# A nanobody against a lettuce RlpA-like protein

The starting design is a nanobody that sits with its CDR3 along a strand of the target, an RlpA-like double-psi beta-barrel domain-containing protein from Lactuca. CDR1, CDR2 and part of the framework gather around that strand and the loop leading into it.

Target sequence: MTQPTIIVLILFSLLITNAKSRGKNVTPEQHVSKRLLLGLANITQAPMTISSFEKGGDGGAPSACDGKYHSNSEYIVALSTKWYNHGQRCFDYIDIYYHDKSAKAMVIDECGSKDCPDNIVVASKAIWVFLQVPHSEWGETVITWSVPI

Starting design: EVQLLESGGGEVQPGGSLRLSCAASGFTVSDYIMSWYRQAPGKQREWVSTILIGGRTNYAESVKGRFTISRDNAKNTLYLQMSSLRAEDTAVYYCARKVYGKPINSNINSNFVWGQGTLVTVKP

Here is the predicted structure of the unmutated complex.
């Protein structure tokens, strides 16, 4: 079963210093085991775009989760309708991976199916800056992120 | 400290109506995303409806047009008005408050505070 359960466990293992509680209680500093666990993390590839979450910005209406505008300096995202899941995922956080960098972001909004592809992450400027995305890629780039089960 | 107390369940004929209530304590209902879920015997708990902090509402397709979620901030109470009830609506109905700051890939049940549930039975 290469299924979601294994993928979820691998994501926990990315934080892993902790895998030592298993029968392989040899420390995860055994480099091979640690790299294998990280390589099997349950993540998916998606386009990431940029939008303003501020009043008067190109994102338009207030954020769906709380009915408020937010600063573009916050570590926040809008998810496509399928991932937003009718607000069930509001104020959950995701991990976004770009090359060797990662950022933690809070789900605050929906990118509706009328305006967005089904598999997209719309991130604030702060996320783009934190991940050090080269300016030539600003607007749209490819990332991987921690998916819902 | 935080409590969700559902009431208003009962037995009803097909086509009938019920209003479920969820009295909340230990927090302000309007500060949280609030939802109704239901669980029929032998089935997994399923989402029914959500009211967002700003007041926007969402419904499962199976209940759209028949159920209305609302809240009364003065009474700190969430409601589910159910009409045109069908046998398929028979379930234990749960009030749920979103827990914030959880990883998106965590178990959905741990991402909510749950009430004890109230049984709705629609007689065939």
């Amino acid at each position: 079963m290469t299924q979601p359960t294994i993928i979820v466990l691998i994501l926990f293992s990315l934080l892993i210093t902790n895998a030592k509680s298993r029968g392989k209680n040899v420390t995860p500093e055994q480099h091979v085991s640690k790299r294998l666990l990280l390589g099997l993390a349950n993540i998916t590839q998606a386009p990431m775009t940029i939008s303003s979450f501020e009043k008067g910005g190109d994102g338009g209406a207030p954020s769906a989760c709380d009915g408020k505008y937010h600063s573009n300096s916050e570590y926040i995202v809008a998810l496509s309708t399928k991932w937003y899941n009718h607000g069930q995922r509001c104020f959950d956080y995701i991990d976004i991976y770009y090359h060797d960098k990662s950022a933690k972001a809070m789900v605050i909004d929906e990118c509706g199916s009328k305006d967005c592809p089904d598999n997209i992450v719309v991130a604030s400027k702060a996320i783009w800056v934190f991940l050090q995305v080269p300016h030539s890629e600003w607007g749209e780039t490819v990332i991987t992120w921690s998916v819902p089960i | 400290e935080v409590q969700l107390l559902e009431s208003g369940g009962g037995e009803v004929q097909p086509g009938g109506s019920l209003r479920l209530s969820c009295a909340a304590s230990g927090f302000t209902v309007s500060d949280y995303i609030m939802s109704w879920y239901r669980q029929a015997p032998g089935k997994q708990r399923e989402w029914v409806s959500t009211i967002l902090i700003g007041g926007r509402t969402n419904y499962a397709e199976s209940v759209k047009g028949r159920f209305t979620i609302s809240r009364d901030n003065a009474k700190n109470t969430l409601y589910l008005q159910m009409s045109s009830l069908r046998a398929e609506d028979t379930a234990v109905y749960y009030c749920a408050r979103k827990v914030y700051g959880k990883p998106i890939n965590s178990n959905i049940n741990s991402n909510f505070v749950w009430g004890q549930g109230t049984l709705v039975t629609v007689k065939p």

Numbering runs sequentially along each chain, and residues are the binder's unless marked as the target's. Gly101, Lys102 and Ile104 form backbone hydrogen bonds with target Phe91 and Tyr93, while Tyr37 and Trp47 meet the target loop around Gln88. Salt bridges join Lys98 to target Asp92 and Arg56 to target Glu110.

All structures and binding effects here are computed, not measured. Each trial is compared with the parent, the best design up to that point.

## CDR3 and its neighbours

What happens when CDR3 receives Tyr100Ile and Ile104Glu? Predicted binding is greatly reduced. In the parent, Tyr100 rests on target Phe91, and Ile104 lies against target Arg89, Asp92, Ile94 and Pro148. A carboxylate may be poorly suited to that partly nonpolar, partly acidic site, but the variant cannot be placed reliably and neither substitution is isolated.

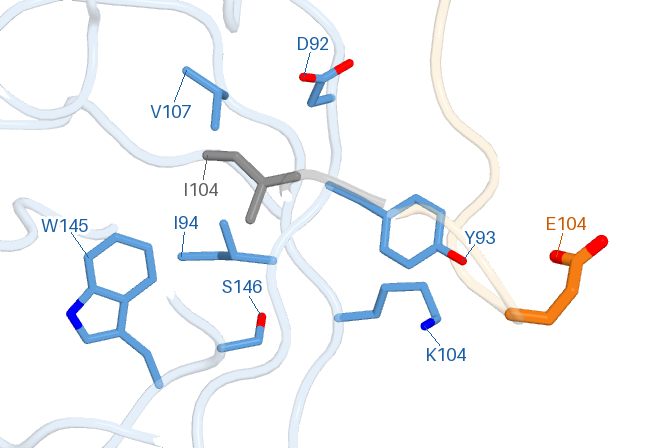
Ile104Glu laid onto the parent's pose, with the old side chain gray, the new one orange and target residues, including Asp92 and Ile94, blue. Only one of the repeated predictions is pictured each time, with dashes for its possible hydrogen bonds; the text counts only contacts that most of the models share.

How does the design fare with Ile33Phe and Lys102Tyr? It is far less likely to bind, by the model. Ile33 in CDR1 normally fits against target Cys90 and Phe91, while Lys102 holds target Tyr93 through its backbone. A ring at 33 may alter that fit, though no dependable structure emerges to show it.

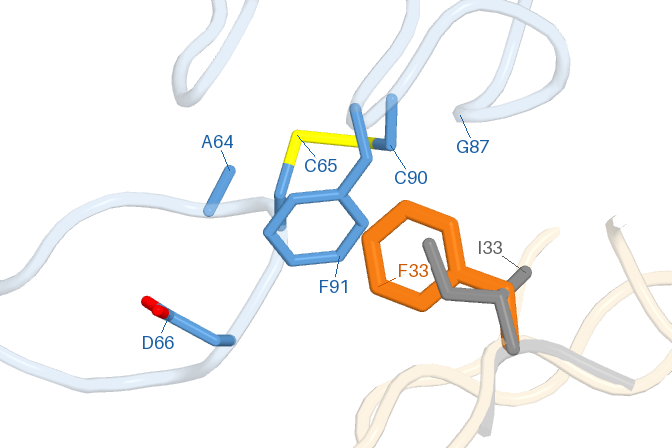
Ile33Phe laid onto the parent's pose, near target Cys90 and Phe91.

What follows from Leu52Trp, Lys98Tyr and Asn105Val? Predicted affinity is much lower. Leu52 in CDR2 and Asn105 in CDR3 only graze the target, whereas Lys98 lies along target Gln88 and Arg89 and pairs with target Asp92. Losing its charge is a plausible cost, but the new arrangement is uncertain.

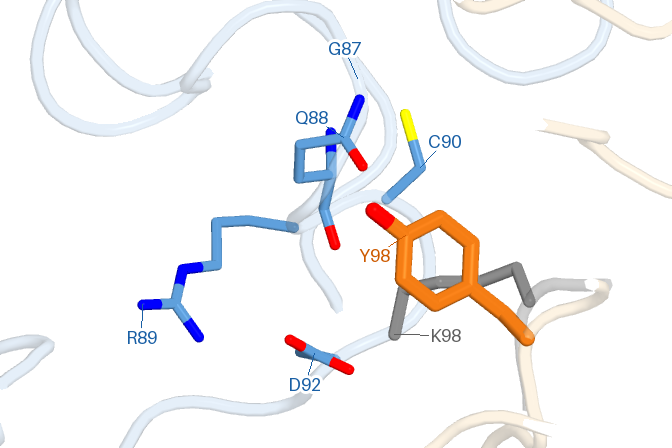
Lys98Tyr overlaid on the parent's pose, beside target Gln88, Arg89 and Asp92.

What do Lys98Leu and Gly101Trp do together? They are predicted to diminish binding sharply. Leucine cannot form the salt bridge to target Asp92, and tryptophan adds bulk where glycine bonds to the backbone of target Phe91. Either could explain why the model finds no convincing placement.

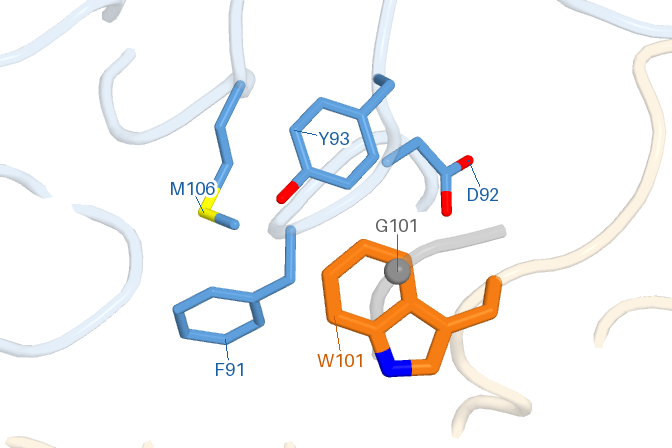
Gly101Trp with target Phe91, Asp92, Tyr93 and Met106.

How do Ile33Leu, Pro103Phe and Asn105Leu compare with the parent? Predicted binding is severely reduced. Pro103 ordinarily leans on target Tyr93, and its rigid ring may help shape CDR3. The other substitutions change side chains near target Phe91 and Pro148, and without a reliable complex the cause stays open.

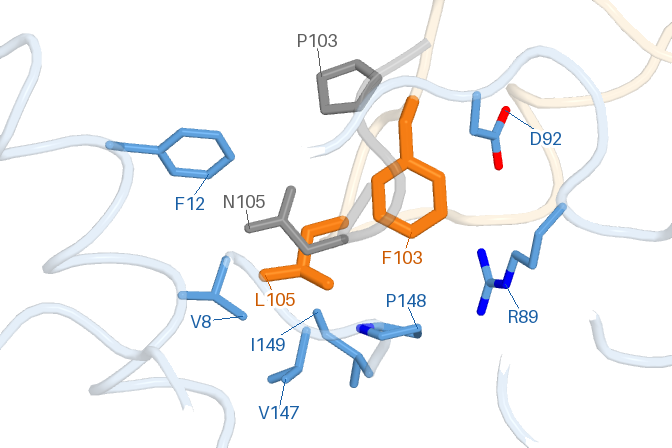
Asn105Leu and Pro103Phe on the parent's pose, with target residues including Arg89, Asp92 and Pro148.

## CDR2 and target Tyr84

What is the effect of Asn58Tyr alone? Predicted binding is improved, and this variant becomes the parent. Asparagine touches target His86; tyrosine keeps that contact and also reaches target Tyr84, packing against it and forming a hydrogen bond. The added ring surface apparently outweighs the loss of the salt bridge between Arg56 and target Glu110.

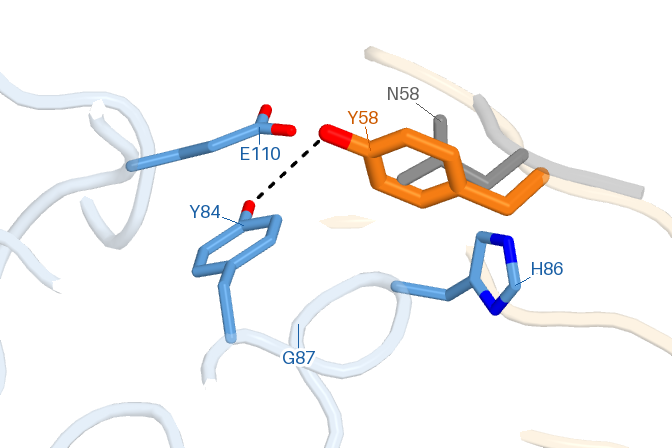
Asn58Tyr with target Tyr84, His86, Gly87 and Glu110.

## CDR3, CDR1 and the target strand

What comes of Asn105Asp with Asn109Leu? The pair is expected to enhance affinity, and both are carried forward. Position 105 goes from brushing the target's C-terminal tail to forming a salt bridge with target Arg35, and Ile104 gains contact with target Trp145. Neither residue at 109 engages the target steadily, but an indirect effect is possible, so the credit cannot be divided.

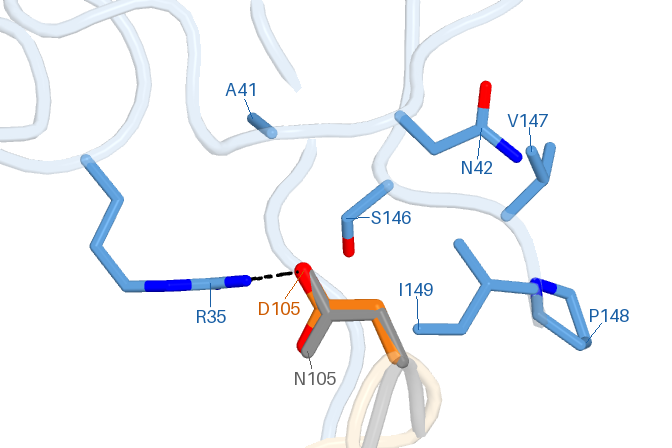
Asn105Asp with target Arg35 and the target tail from Ser146 to Ile149.

How does this parent respond to Ile33Phe, Tyr100Arg and Lys102Ser? Predicted affinity is far lower. Phe33 keeps target Cys90 but trades target Phe91 for target Gly87 and Gln88. Arg100 meets target Phe91 and Met106, and Ser102 retains the backbone bond. Lys98 loses target Arg89 and Ile104 loses target Trp145, suggesting a disturbance that spreads along CDR3.

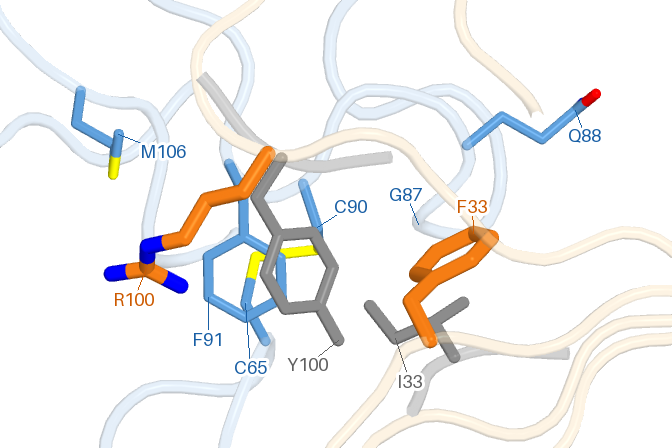
Ile33Phe and Tyr100Arg with target Gln88, Cys90, Phe91 and Met106.

What about Lys98Phe with Gly101Phe? By the model, this variant is much less likely to bind. It has no well-defined bound structure. The charge facing target Asp92 is gone, and a ring at 101 may obstruct the close backbone approach to target Phe91.

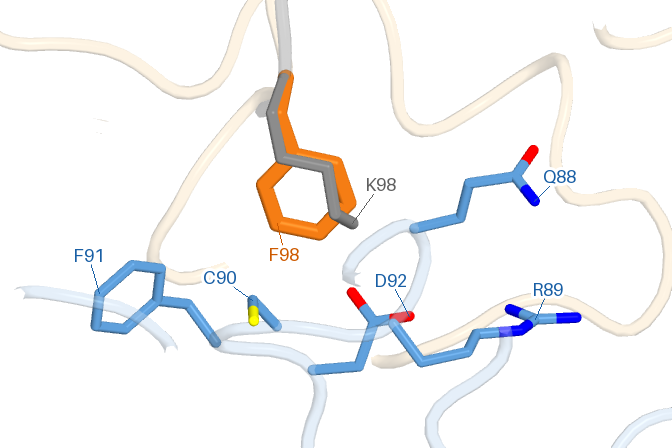
Lys98Phe laid onto the parent's pose, beside target residues Gln88 through Asp92.

How does Val99Ile fare on its own? Predicted binding is essentially unchanged, and the parent stays. Both side chains only skim target Asp92, so the extra carbon seems to have little to act on.

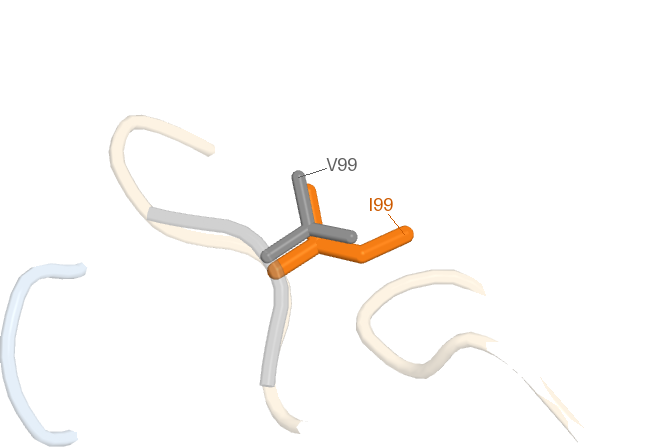
Val99Ile, with no target residue near enough to draw.

What results from Ile33Leu, Ile104Ala and Ile108Leu? They are expected to reduce affinity. Ala104 keeps the backbone bond to target Tyr93 and contact with target Asp92, but no longer reaches target Arg89, Ile94, Trp145 or Pro148. Leu33 exchanges target Phe91 for target Gly87, and Leu108 lets go of target Gln88. Thinner packing is the likely cost, despite a new backbone hydrogen bond from Asp105 to target Arg89.

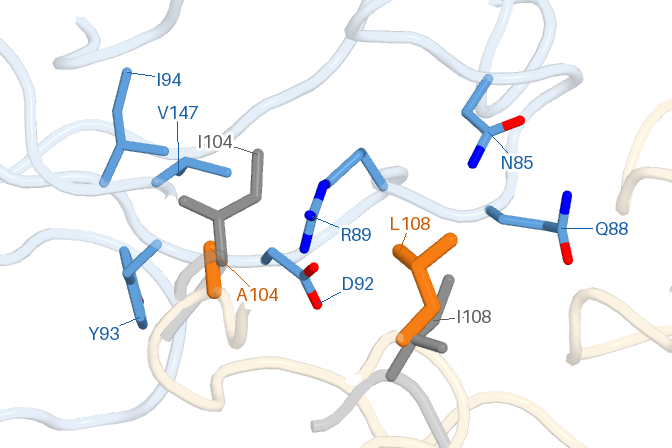
Ile104Ala and Ile108Leu with target Gln88, Arg89, Asp92 and Ile94.

Where do Ile33Tyr, Lys98Tyr and Tyr100Ala leave the design? Predicted binding is greatly reduced. Two side chains that touch target Phe91 are replaced, along with the charged partner of target Asp92. No trustworthy placement is available to separate these effects.

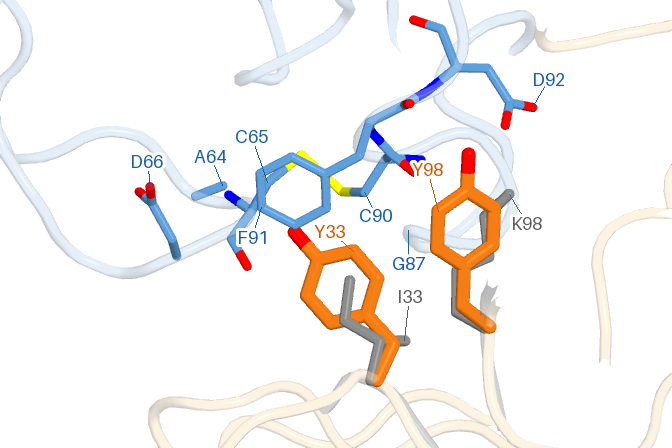
Lys98Tyr and Ile33Tyr overlaid on the parent's pose, near target Cys90, Phe91 and Asp92.

## Around target Tyr84 and His86

What happens with Leu52Val and Tyr58Phe in CDR2? Predicted affinity is about the same, and neither is kept. Phe58 lacks the hydrogen bond but still lies against target Tyr84 and His86, while Val52 makes only glancing contacts. The hydroxyl appears dispensable, although the return of the Arg56 salt bridge to target Glu110 may compensate for it.

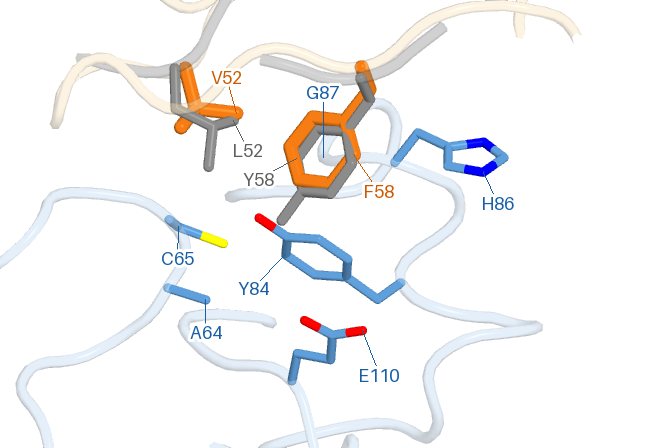
Tyr58Phe and Leu52Val with target Ala64, Tyr84, His86 and Glu110.

And Tyr58Met alone? It is predicted to diminish binding. Methionine keeps target His86 but loses both interactions with target Tyr84, and a new hydrogen bond from Thr50 to target Gln88 does not make up the difference. A flat ring probably spans this patch better than a flexible chain.

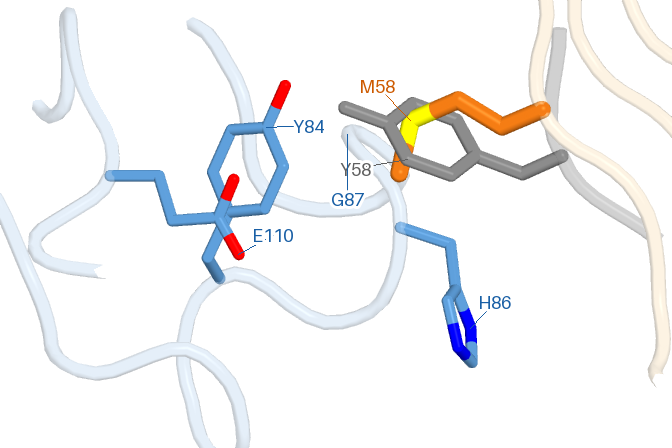
Tyr58Met with target Tyr84, His86, Gly87 and Glu110.

How do Tyr58Lys, Gly101Leu and Ser106Ile affect the design? Predicted affinity is much lower. The ring facing target Tyr84 disappears, and bulk arrives both at the backbone contact with target Phe91 and where Ser106 brushes target Arg89. The modelled complex is too uncertain to say which matters most.

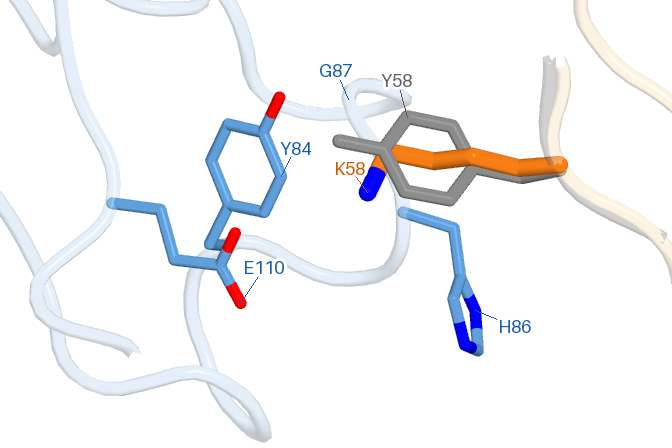
Tyr58Lys laid onto the parent's pose, near target Tyr84 and His86.

## CDR3 and the target's C-terminal tail

What do Val99Ile, Lys102Val and Asp105Ser do in combination? They are predicted to boost binding, and all three enter the parent. Ile99 remains peripheral, and Val102 keeps the backbone bond to target Tyr93, where valine's preference for extended backbones may help. Ser105 gives up the salt bridge to target Arg35 and takes over from Ile104 in making a backbone hydrogen bond to target Arg89.

Nearby, Lys98 gains a hydrogen bond to the backbone of target Cys90, Ser106 meets target Ile149 and Phe112 meets target Gln88, although Ile104 loses target Trp145. CDR3 may simply settle better, and no single substitution can claim the gain.

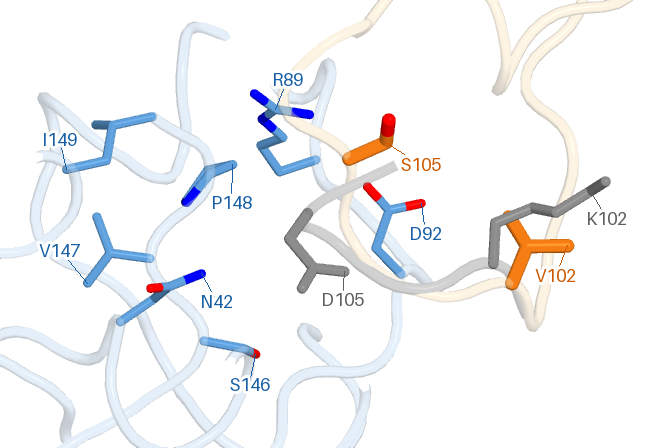
Asp105Ser and Lys102Val with target Arg89, Asp92, Pro148 and Ile149.

What follows from Ser105Glu and Asn111Arg? Predicted binding is sharply reduced. Glu105 trades the backbone bond to target Arg89 for a salt bridge with target Arg35, but sits near target Asp95. Arg111 turns a hydrogen bond with target Asp92 into a salt bridge, but approaches target Arg89. Repulsion between like charges may outweigh the new pairs, and Lys98 also loses its packing against target Gln88 and Arg89.

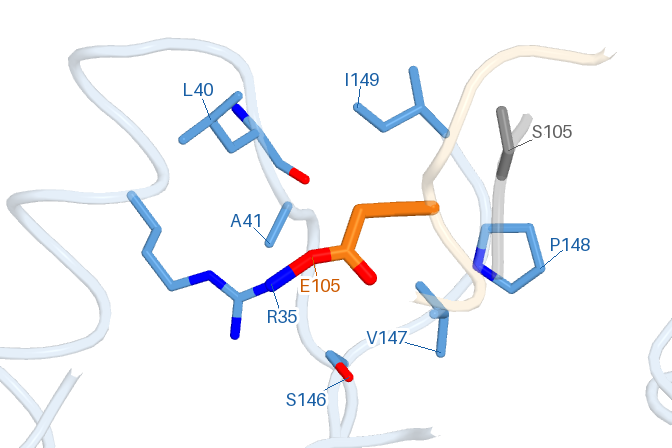
Ser105Glu with target Arg35, Ala41 and Pro148.

How does the design fare with Pro103Tyr and Ile104Val? Predicted affinity is lower. Where proline only grazes the strand, Tyr103 lies against target Tyr93, Ile94, Asp95 and Lys104 and hydrogen-bonds to target Asp95. The shorter Val104 swaps target Ser146 and Pro148 for target Val147, Lys98 loses its bond to target Cys90, and Ser106 leaves target Ile149. These losses seem to exceed what the ring adds.

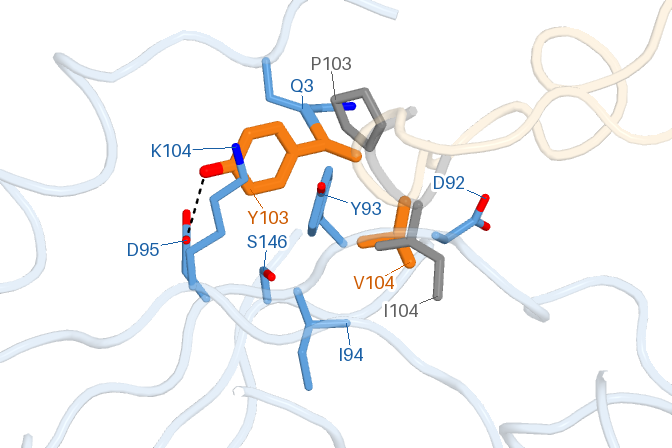
Ile104Val and Pro103Tyr with target Tyr93, Ile94, Asp95 and Lys104.

## The interface as a whole

The best design overall carries Asn58Tyr, Val99Ile, Lys102Val, Asn105Ser and Asn109Leu. Its predicted affinity is much higher than the starting design's, and its interface is modelled with confidence.

Final design: EVQLLESGGGEVQPGGSLRLSCAASGFTVSDYIMSWYRQAPGKQREWVSTILIGGRTYYAESVKGRFTISRDNAKNTLYLQMSSLRAEDTAVYYCARKIYGVPISSNILSNFVWGQGTLVTVKP

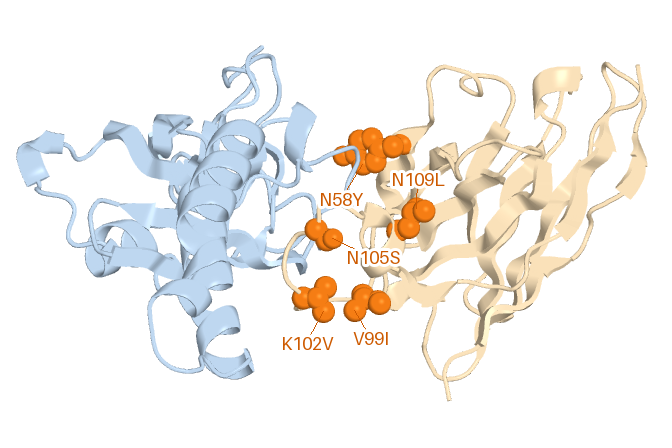
The final complex, with the target pale blue, the binder pale orange and side chains that differ from the start as orange spheres.

The predictions favor a CDR3 that pairs backbone to backbone with target Phe91 and Tyr93, with glycine at 101, valine at 102 and isoleucine at 104 reaching toward target Ile94 and Pro148. They also favor lysine at 98 opposite target Asp92, Ile33 and Tyr100 against target Phe91, and neutral polar residues at 105 and 111. These preferences come from combined substitutions, so each is tentative. The clearest single preference is for an aromatic ring at 58, spanning target Tyr84 and His86.

The predictions argue against rings at 33, bulk at 101, uncharged residues at 98, and smaller or acidic residues at 104. They also discourage adding long charged side chains at 105 and 111 together, where each salt bridge comes with a like charge nearby.